Biochemist: A conserved serine, the usual attachment point for a phosphopantetheine arm, marks the site on our target, the acyl carrier protein from Myxococcus.

The target is: MTDEQIRGVVHQSIVRVLPRVRSNEIAGHLNLRELGADSVDRVEILTSILDSLRLQKTPLAKFADIRNIDALVAFLAGEVAGG

The starting nanobody is: QVQLQESGGGLVAAGGSLRLSCAASGNTSSIRSMGWYRQAPGKERELVASIANEFFIDYADSVKGRFTISRDNAKNTVYLAMASLKPEDTAVYYCAARVPTSGGPYPSRGDYATYWGQGTQVTVSS

The two are predicted to dock like this:
């Protein structure tokens, strides 16, 4: 998968859980909290992403320090490549 | 059907501490997060703290650094440790549990029901 395809999955998962957020509002420098995701929303978004990328065994703890959407996409690209 | 029982409220001097507890019973396996809200007279109910797990926690800006939320998953109990209490913290504190209402594996924000406790009064005297 390309980084752009991974970013697409990230955007779709965010919009699924937070339906008032539009895909064009998801700037790479923002984090999930800045997009309006509370603690349970963030768990639901990350779980959706991991399921869509077939990375269901990845511990959510690995995402605790990811600072923004760009860093999230980069992390996921590494997991997809290593997987 | 989730039932919530708060305890630990009371009267405390400014600068003091309290620890609130909230035990969940009933269909507790369906709870995705627990948290604390408060409502002062004449104000809207506001989020104080919420916890989905030890890595995914939110606090209101007004309590950050003074309040700590924690959860005992084995007992389905959530705690709110309140320190450095101010008169502005005076409110009824409500425990809340968020439970998915529909079947999909990734519920949207609107797909949750919130169960509430009866509330416990916290009064901070100056």
């Amino acid at each position: 998968m390309t980084d752009e395809q991974i970013r697409g999955v990230v955007h779709q998962s965010i919009v699924r859980v937070l339906p008032r957020v539009r895909s064009n509002e998801i700037a790479g420098h923002l984090n999930l909290r800045e997009l309006g995701a509370d603690s349970v929303d963030r768990v639901e978004i990350l779980t959706s992403i991991l399921d869509s990328l077939r990375l269901q065994k990845t511990p959510l703890a690995k995402f605790a320090d990811i600072r923004n959407i760009d860093a999230l996409v980069a992390f996921l690209a590494g997991e997809v490549a290593g997987g | 059907q989730v039932q919530l029982q708060e305890s630990g409220g009371g009267l405390v001097a400014a600068g003091g501490s309290l620890r609130l507890s909230c035990a969940a019973s009933g269909n507790t396996s369906s709870i995705r997060s627990m948290g604390w809200y408060r409502q002062a007279p004449g104000k809207e109910r506001e989020l104080v703290a919420s916890i989905a797990n030890e890595f995914f926690i939110d606090y209101a800006d007004s309590v950050k650094g003074r309040f700590t939320i924690s959860r005992d998953n084995a007992k389905n109990t959530v705690y709110l440790a309140m320190a450095s209490l101010k008169p502005e913290d005076t409110a009824v504190y409500y425990c809340a549990a968020r439970v998915p209402t529909s079947g999909g594996p990734y519920p949207s924000r609107g797909d949750y029901a919130t169960y509430w406790g009866q509330g416990t009064q916290v009064t901070v005297s100056s």

Structural biologist: That serine is the target's Ser39, numbering each chain sequentially rather than by an antibody scheme. All structures and outcomes here are computed predictions, not measurements. Each trial alters the best design so far, called the template.

Biochemist: What about isoleucine in place of Ser108, in the binder's CDR3?

Structural biologist: Ser108 rests against target Val17. Predicted binding stays about level, and the template stands. Isoleucine touches the same valine, so its extra bulk apparently adds little.

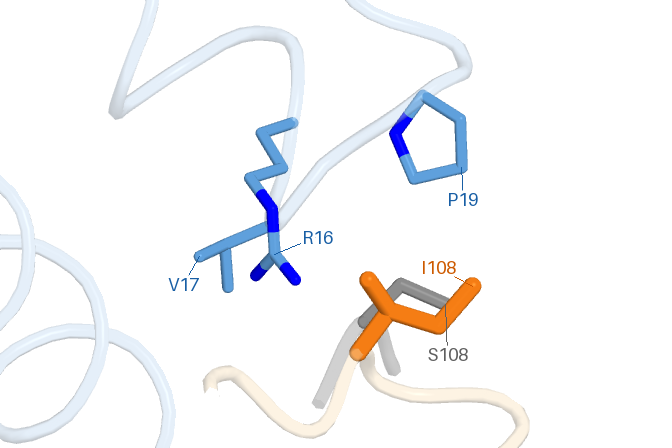
Isoleucine in place of Ser108 near target Arg16, Val17 and Pro19, with the old side chain gray, the new orange and the target's residues blue. Each close-up shows one of several predicted models, with close polar atoms joined by dashes; the text goes by what most predictions agree on, which may be fewer bonds.

Biochemist: And in CDR2, valine in place of Ile57 with leucine in place of Asp58?

Structural biologist: Ile57 only grazes the target, while Asp58 forms salt bridges with its Arg33 and Arg42 and hydrogen-bonds to its Ser39 backbone. This variant is expected to be a weaker binder. It has no reliable placement. Losing the carboxylate is the likeliest cause, though the replacements aren't separated.

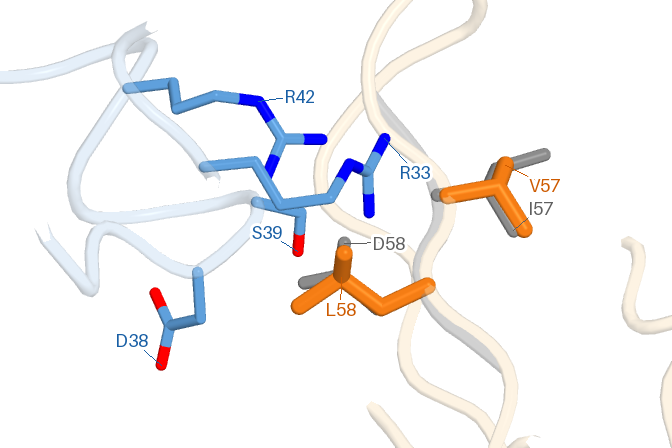
Valine in place of Ile57 and leucine in place of Asp58, overlaid on the template's pose near target Arg33, Ser39 and Arg42.

Biochemist: How about valine in place of Ser50, plus phenylalanine in place of Tyr112?

Structural biologist: Ser50 in CDR2 hydrogen-bonds to target Ser39, while Tyr112 in CDR3 lies against target Val40 and hydrogen-bonds to Glu44. The modelled interaction gets weaker, leaving the pose uncertain. Each replacement removes a bonding hydroxyl, and either could be responsible.

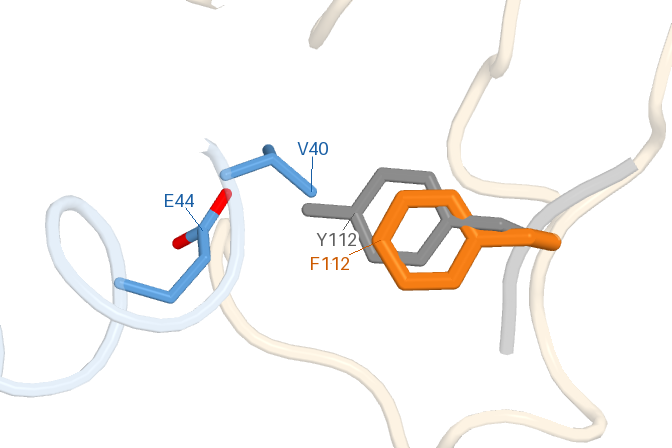
Phenylalanine in place of Tyr112, overlaid on the template's pose near target Val40 and Glu44.

Biochemist: Phenylalanine in place of Ser33, with glycine in place of Ser108?

Structural biologist: Ser33 in CDR1 meets target Val40, and Ser108 meets target Val17. The pair is predicted to diminish binding, and no dependable pose emerges. The ring may crowd Val40, or glycine may loosen CDR3.

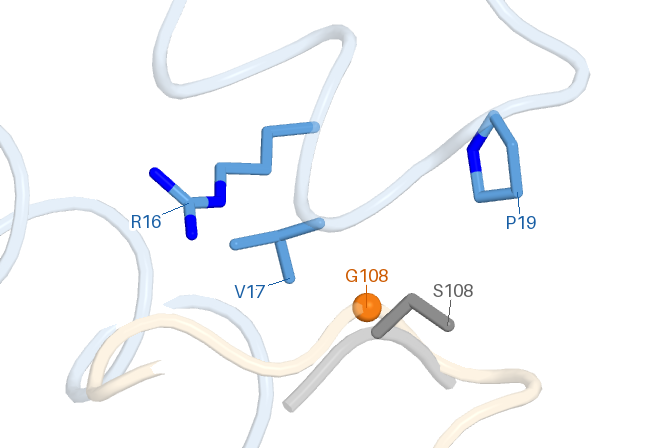
Glycine in place of Ser108 near target Arg16, Val17 and Pro19.

Biochemist: What does glycine in place of Arg32 do?

Structural biologist: This CDR1 arginine forms a salt bridge with target Glu44. Its removal is predicted to be harmless, though no improvement, so the template stays. Glycine merely brushes target Val40, suggesting the bridge is dispensable here.

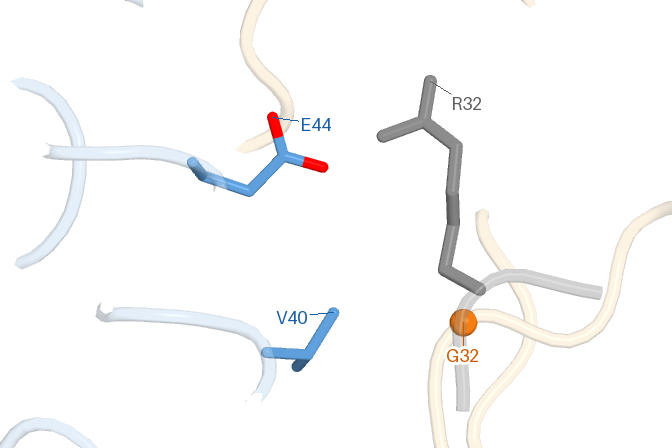
Glycine in place of Arg32 near target Val40 and Glu44.

Biochemist: And tyrosine in place of Phe56?

Structural biologist: That CDR2 ring lies across target Ser39, Arg42, Val43 and Leu46. The modelled interaction hardly changes, and phenylalanine stays. Tyrosine gives up Ser39 but reaches target Leu60 and hydrogen-bonds to its backbone, perhaps an even trade.

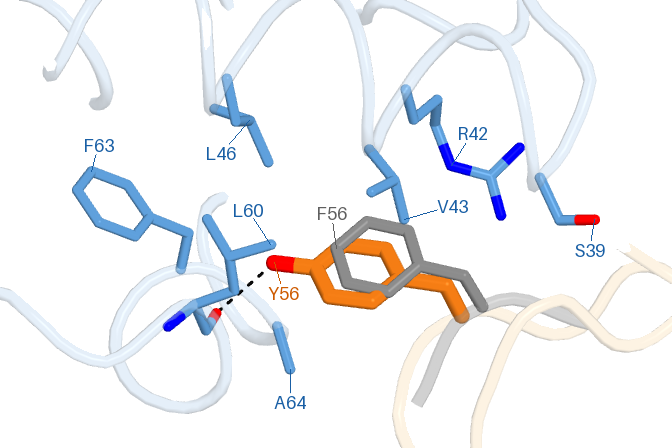
Tyrosine in place of Phe56 near target Arg42, Val43, Leu46 and Leu60.

Biochemist: What happens with threonine in place of Arg109?

Structural biologist: Arg109 in CDR3 pairs backbone to backbone with target Val17, hydrogen-bonds to the Gly36 backbone and forms a salt bridge with Asp41. The replacement is predicted to boost binding and enters the template. Threonine keeps the backbone pairing, hydrogen-bonds to Asp41 and touches target Leu18. Elsewhere, binder Pro107 meets target Glu44, and binder Phe56 trades Ser39 for Leu60. The new packing may outweigh the lost bridge.

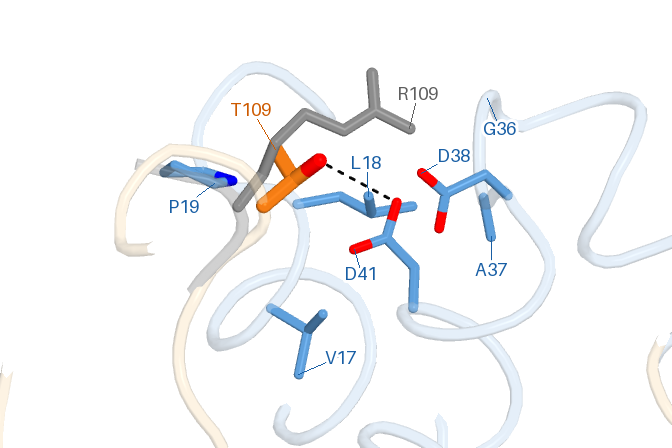
Threonine in place of Arg109 near target Val17, Leu18, Gly36 and Asp41.

Biochemist: Histidine in place of Arg32, together with threonine in place of Phe56?

Structural biologist: Arg32 pairs with target Glu44, and Phe56 now covers target Arg42, Val43, Leu46 and Leu60. This variant is far less likely to bind, by the model, and can't be placed reliably. Since glycine is tolerated at 32, the lost bridge seems an insufficient explanation. Either incoming side chain might fit poorly.

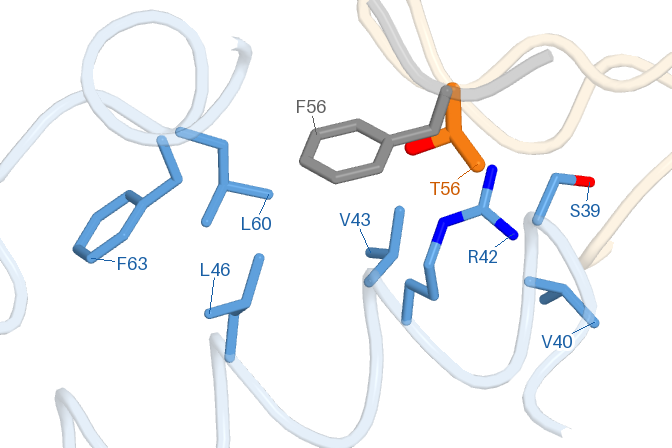
Threonine in place of Phe56, overlaid on the template's pose near target Arg42, Val43, Leu46 and Leu60.

Biochemist: What about isoleucine in place of Phe55 and alanine in place of Phe56?

Structural biologist: Phe55 touches target Ala61 and Ala64, beside the patch under Phe56. The result is expected to be a stronger binder, and both replacements are carried forward. Ile55 contacts target Leu60 and Ala64, Ala56 sits against Ser39, and the binder's Ile57 gains a backbone hydrogen bond with target Arg33. Together, the smaller side chains may let CDR2 settle better.

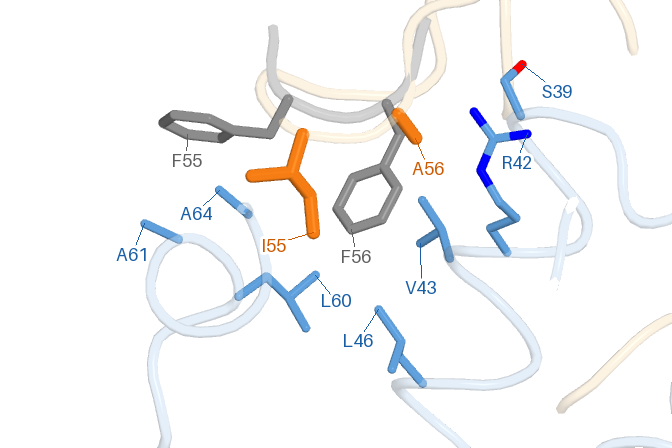
Isoleucine in place of Phe55 and alanine in place of Phe56 near target Ser39, Leu60 and Ala64.

Biochemist: And glutamate in place of Tyr112?

Structural biologist: In this template the tyrosine leans on target Val40. The modelled interaction gets much weaker, with no trustworthy pose. Glutamate probably sacrifices nonpolar contact while bringing negative charge near target Asp41 and Glu44.

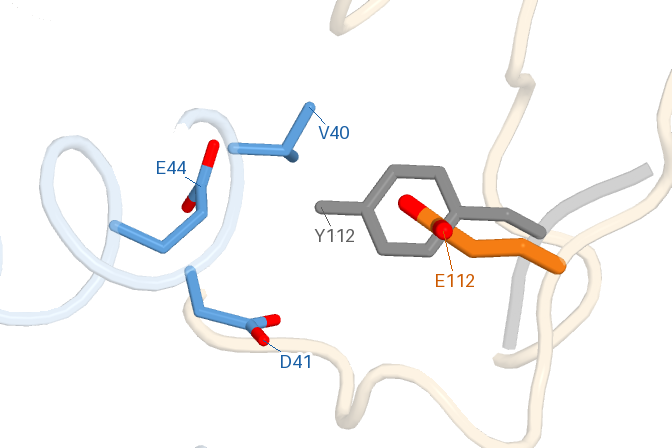
Glutamate in place of Tyr112 near target Val40, Asp41 and Glu44.

Biochemist: How does tyrosine in place of Arg32 fare alongside arginine in place of Thr109?

Structural biologist: Arg32 contacts target Val40 and Glu44, while Thr109 engages target Val17, Leu18 and Asp41. The combination is predicted to be very harmful, and its pose is unresolved. Restoring arginine plausibly undoes the earlier gain, and tyrosine may add crowding, but this trial can't apportion the loss.

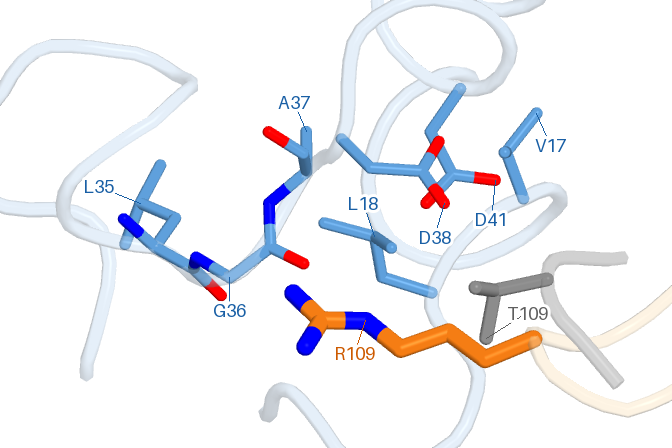
Arginine in place of Thr109, overlaid on the template's pose near target Val17, Leu18 and Asp41.

Biochemist: What about aspartate in place of Asn53?

Structural biologist: Asn53 in CDR2 scarcely reaches target Val43 and Leu60. The variant is more likely to bind, by the model, and becomes the template. Aspartate rests against Leu60, though a carboxylate beside a leucine doesn't readily explain the gain.

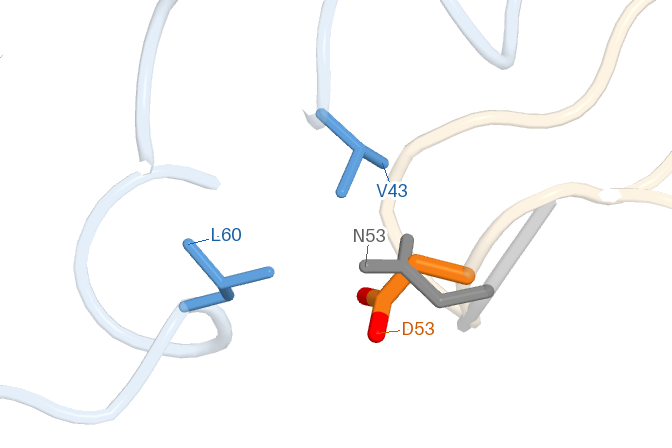
Aspartate in place of Asn53 near target Val43 and Leu60.

Biochemist: And serine in place of Asp53?

Structural biologist: The aspartate's partner is target Leu60. Predicted binding is about the same, so Asp53 stays. Serine only skims target Val43, which suggests that neither the charge nor the Leu60 contact is essential.

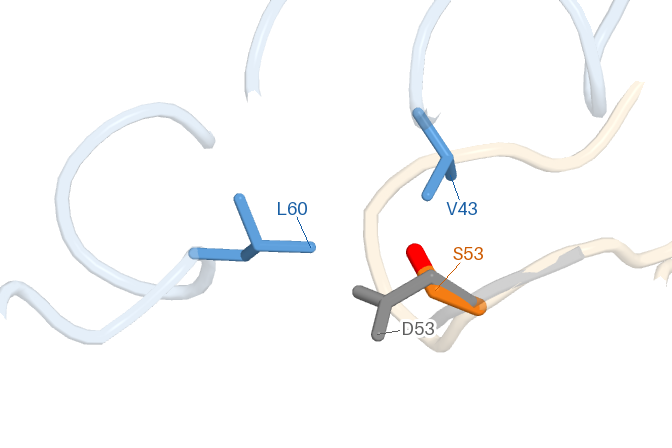
Serine in place of Asp53 near target Val43 and Leu60.

Biochemist: Valine in place of Pro107, with lysine in place of Thr109?

Structural biologist: Pro107 touches target Glu44, and Thr109 still engages target Val17, Leu18 and Asp41. The modelled interaction gets stronger, and both join the template. Val107 adds a backbone hydrogen bond with Glu44. Lys109 keeps the Val17 and Leu18 contacts, hydrogen-bonds to the target's Gly36 backbone and forms salt bridges with its Asp38 and Asp41, although binder Tyr106 lets go of target Thr47 and Asp51. Lysine may combine threonine's packing with arginine's charge, but valine could also account for the gain.

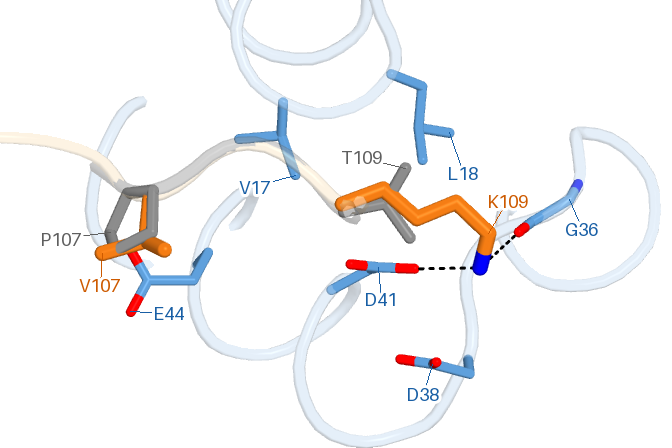
Valine in place of Pro107 and lysine in place of Thr109 near target Leu18, Asp38, Asp41 and Glu44.

Biochemist: How about threonine in place of Ser33 and asparagine in place of Tyr112?

Structural biologist: Both existing residues press against target Val40. The pair is predicted to diminish binding sharply, with no convincing pose. Threonine's methyl may crowd that valine, or asparagine may leave it uncovered.

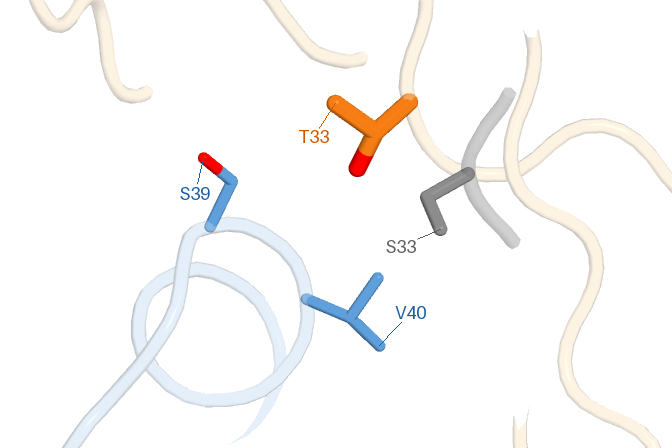
Threonine in place of Ser33 near target Ser39 and Val40.

Biochemist: What does valine in place of Ala52 do?

Structural biologist: Ala52 in CDR2 nestles against target Ser39 and Val40. The variant is expected to be a much weaker binder. Valine keeps those contacts and adds target Val43. Binder Arg32 and Tyr106 regain contacts, but Asp53, Ile55 and Val107 lose their packing against target Leu60, Ala64 and Glu44, respectively. The extra bulk probably shifts how the loops sit.

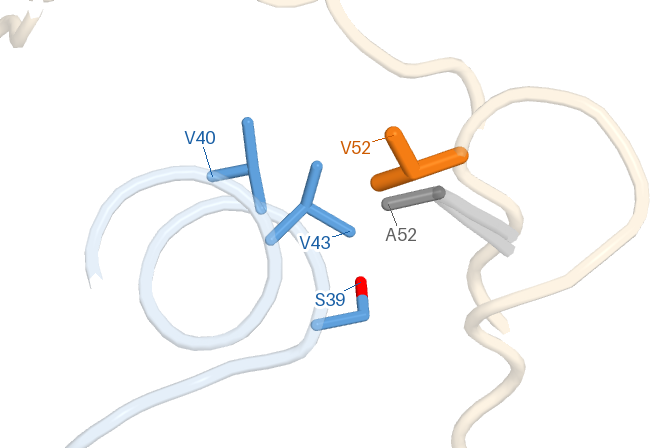
Valine in place of Ala52 near target Ser39, Val40 and Val43.

Biochemist: Which design comes out best overall?

Structural biologist: The template carrying Asp53, Ile55, Ala56, Val107 and Lys109. It has a confidently modelled interface and is expected to be a far stronger binder than the starting nanobody.

Its sequence is: QVQLQESGGGLVAAGGSLRLSCAASGNTSSIRSMGWYRQAPGKERELVASIADEIAIDYADSVKGRFTISRDNAKNTVYLAMASLKPEDTAVYYCAARVPTSGGPYVSKGDYATYWGQGTQVTVSS

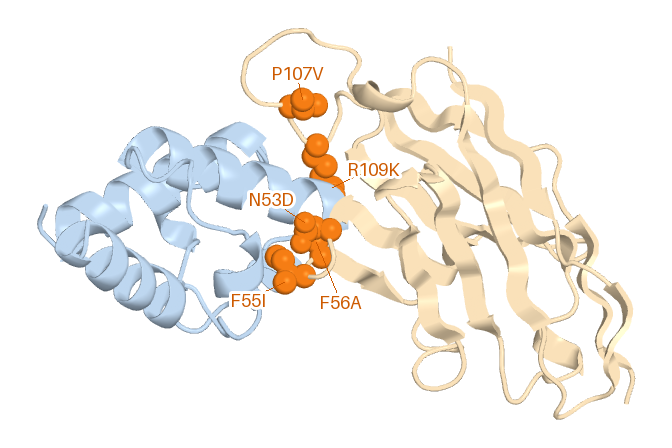
The whole final complex, with the target pale blue, the binder pale orange and side chains that differ from the start as orange spheres.

Biochemist: So what does this target want from a binder?

Structural biologist: The predictions favor small side chains around its Ser39 and Val40, supplied by binder Ser33, Ser50, Ala52 and Ala56, with the Tyr112 ring covering Val40 and Ile55 against target Leu60 and Ala64. Around that center they favor matched charges: binder Asp58 facing target Arg33 and Arg42, binder Arg98 facing Asp38, and binder Lys109 facing Asp38 and Asp41 while touching Leu18. Backbone hydrogen bonds at binder positions 57, 107 and 109 complete the fit.

Binder positions 32, 53 and 108 tolerate some replacements. The clearest things to avoid are added bulk at 52 and negative charge at 112. Enlarging Ser33 or losing the polar groups of Ser50 and Asp58 also looks unfavorable, though that evidence comes only from paired replacements.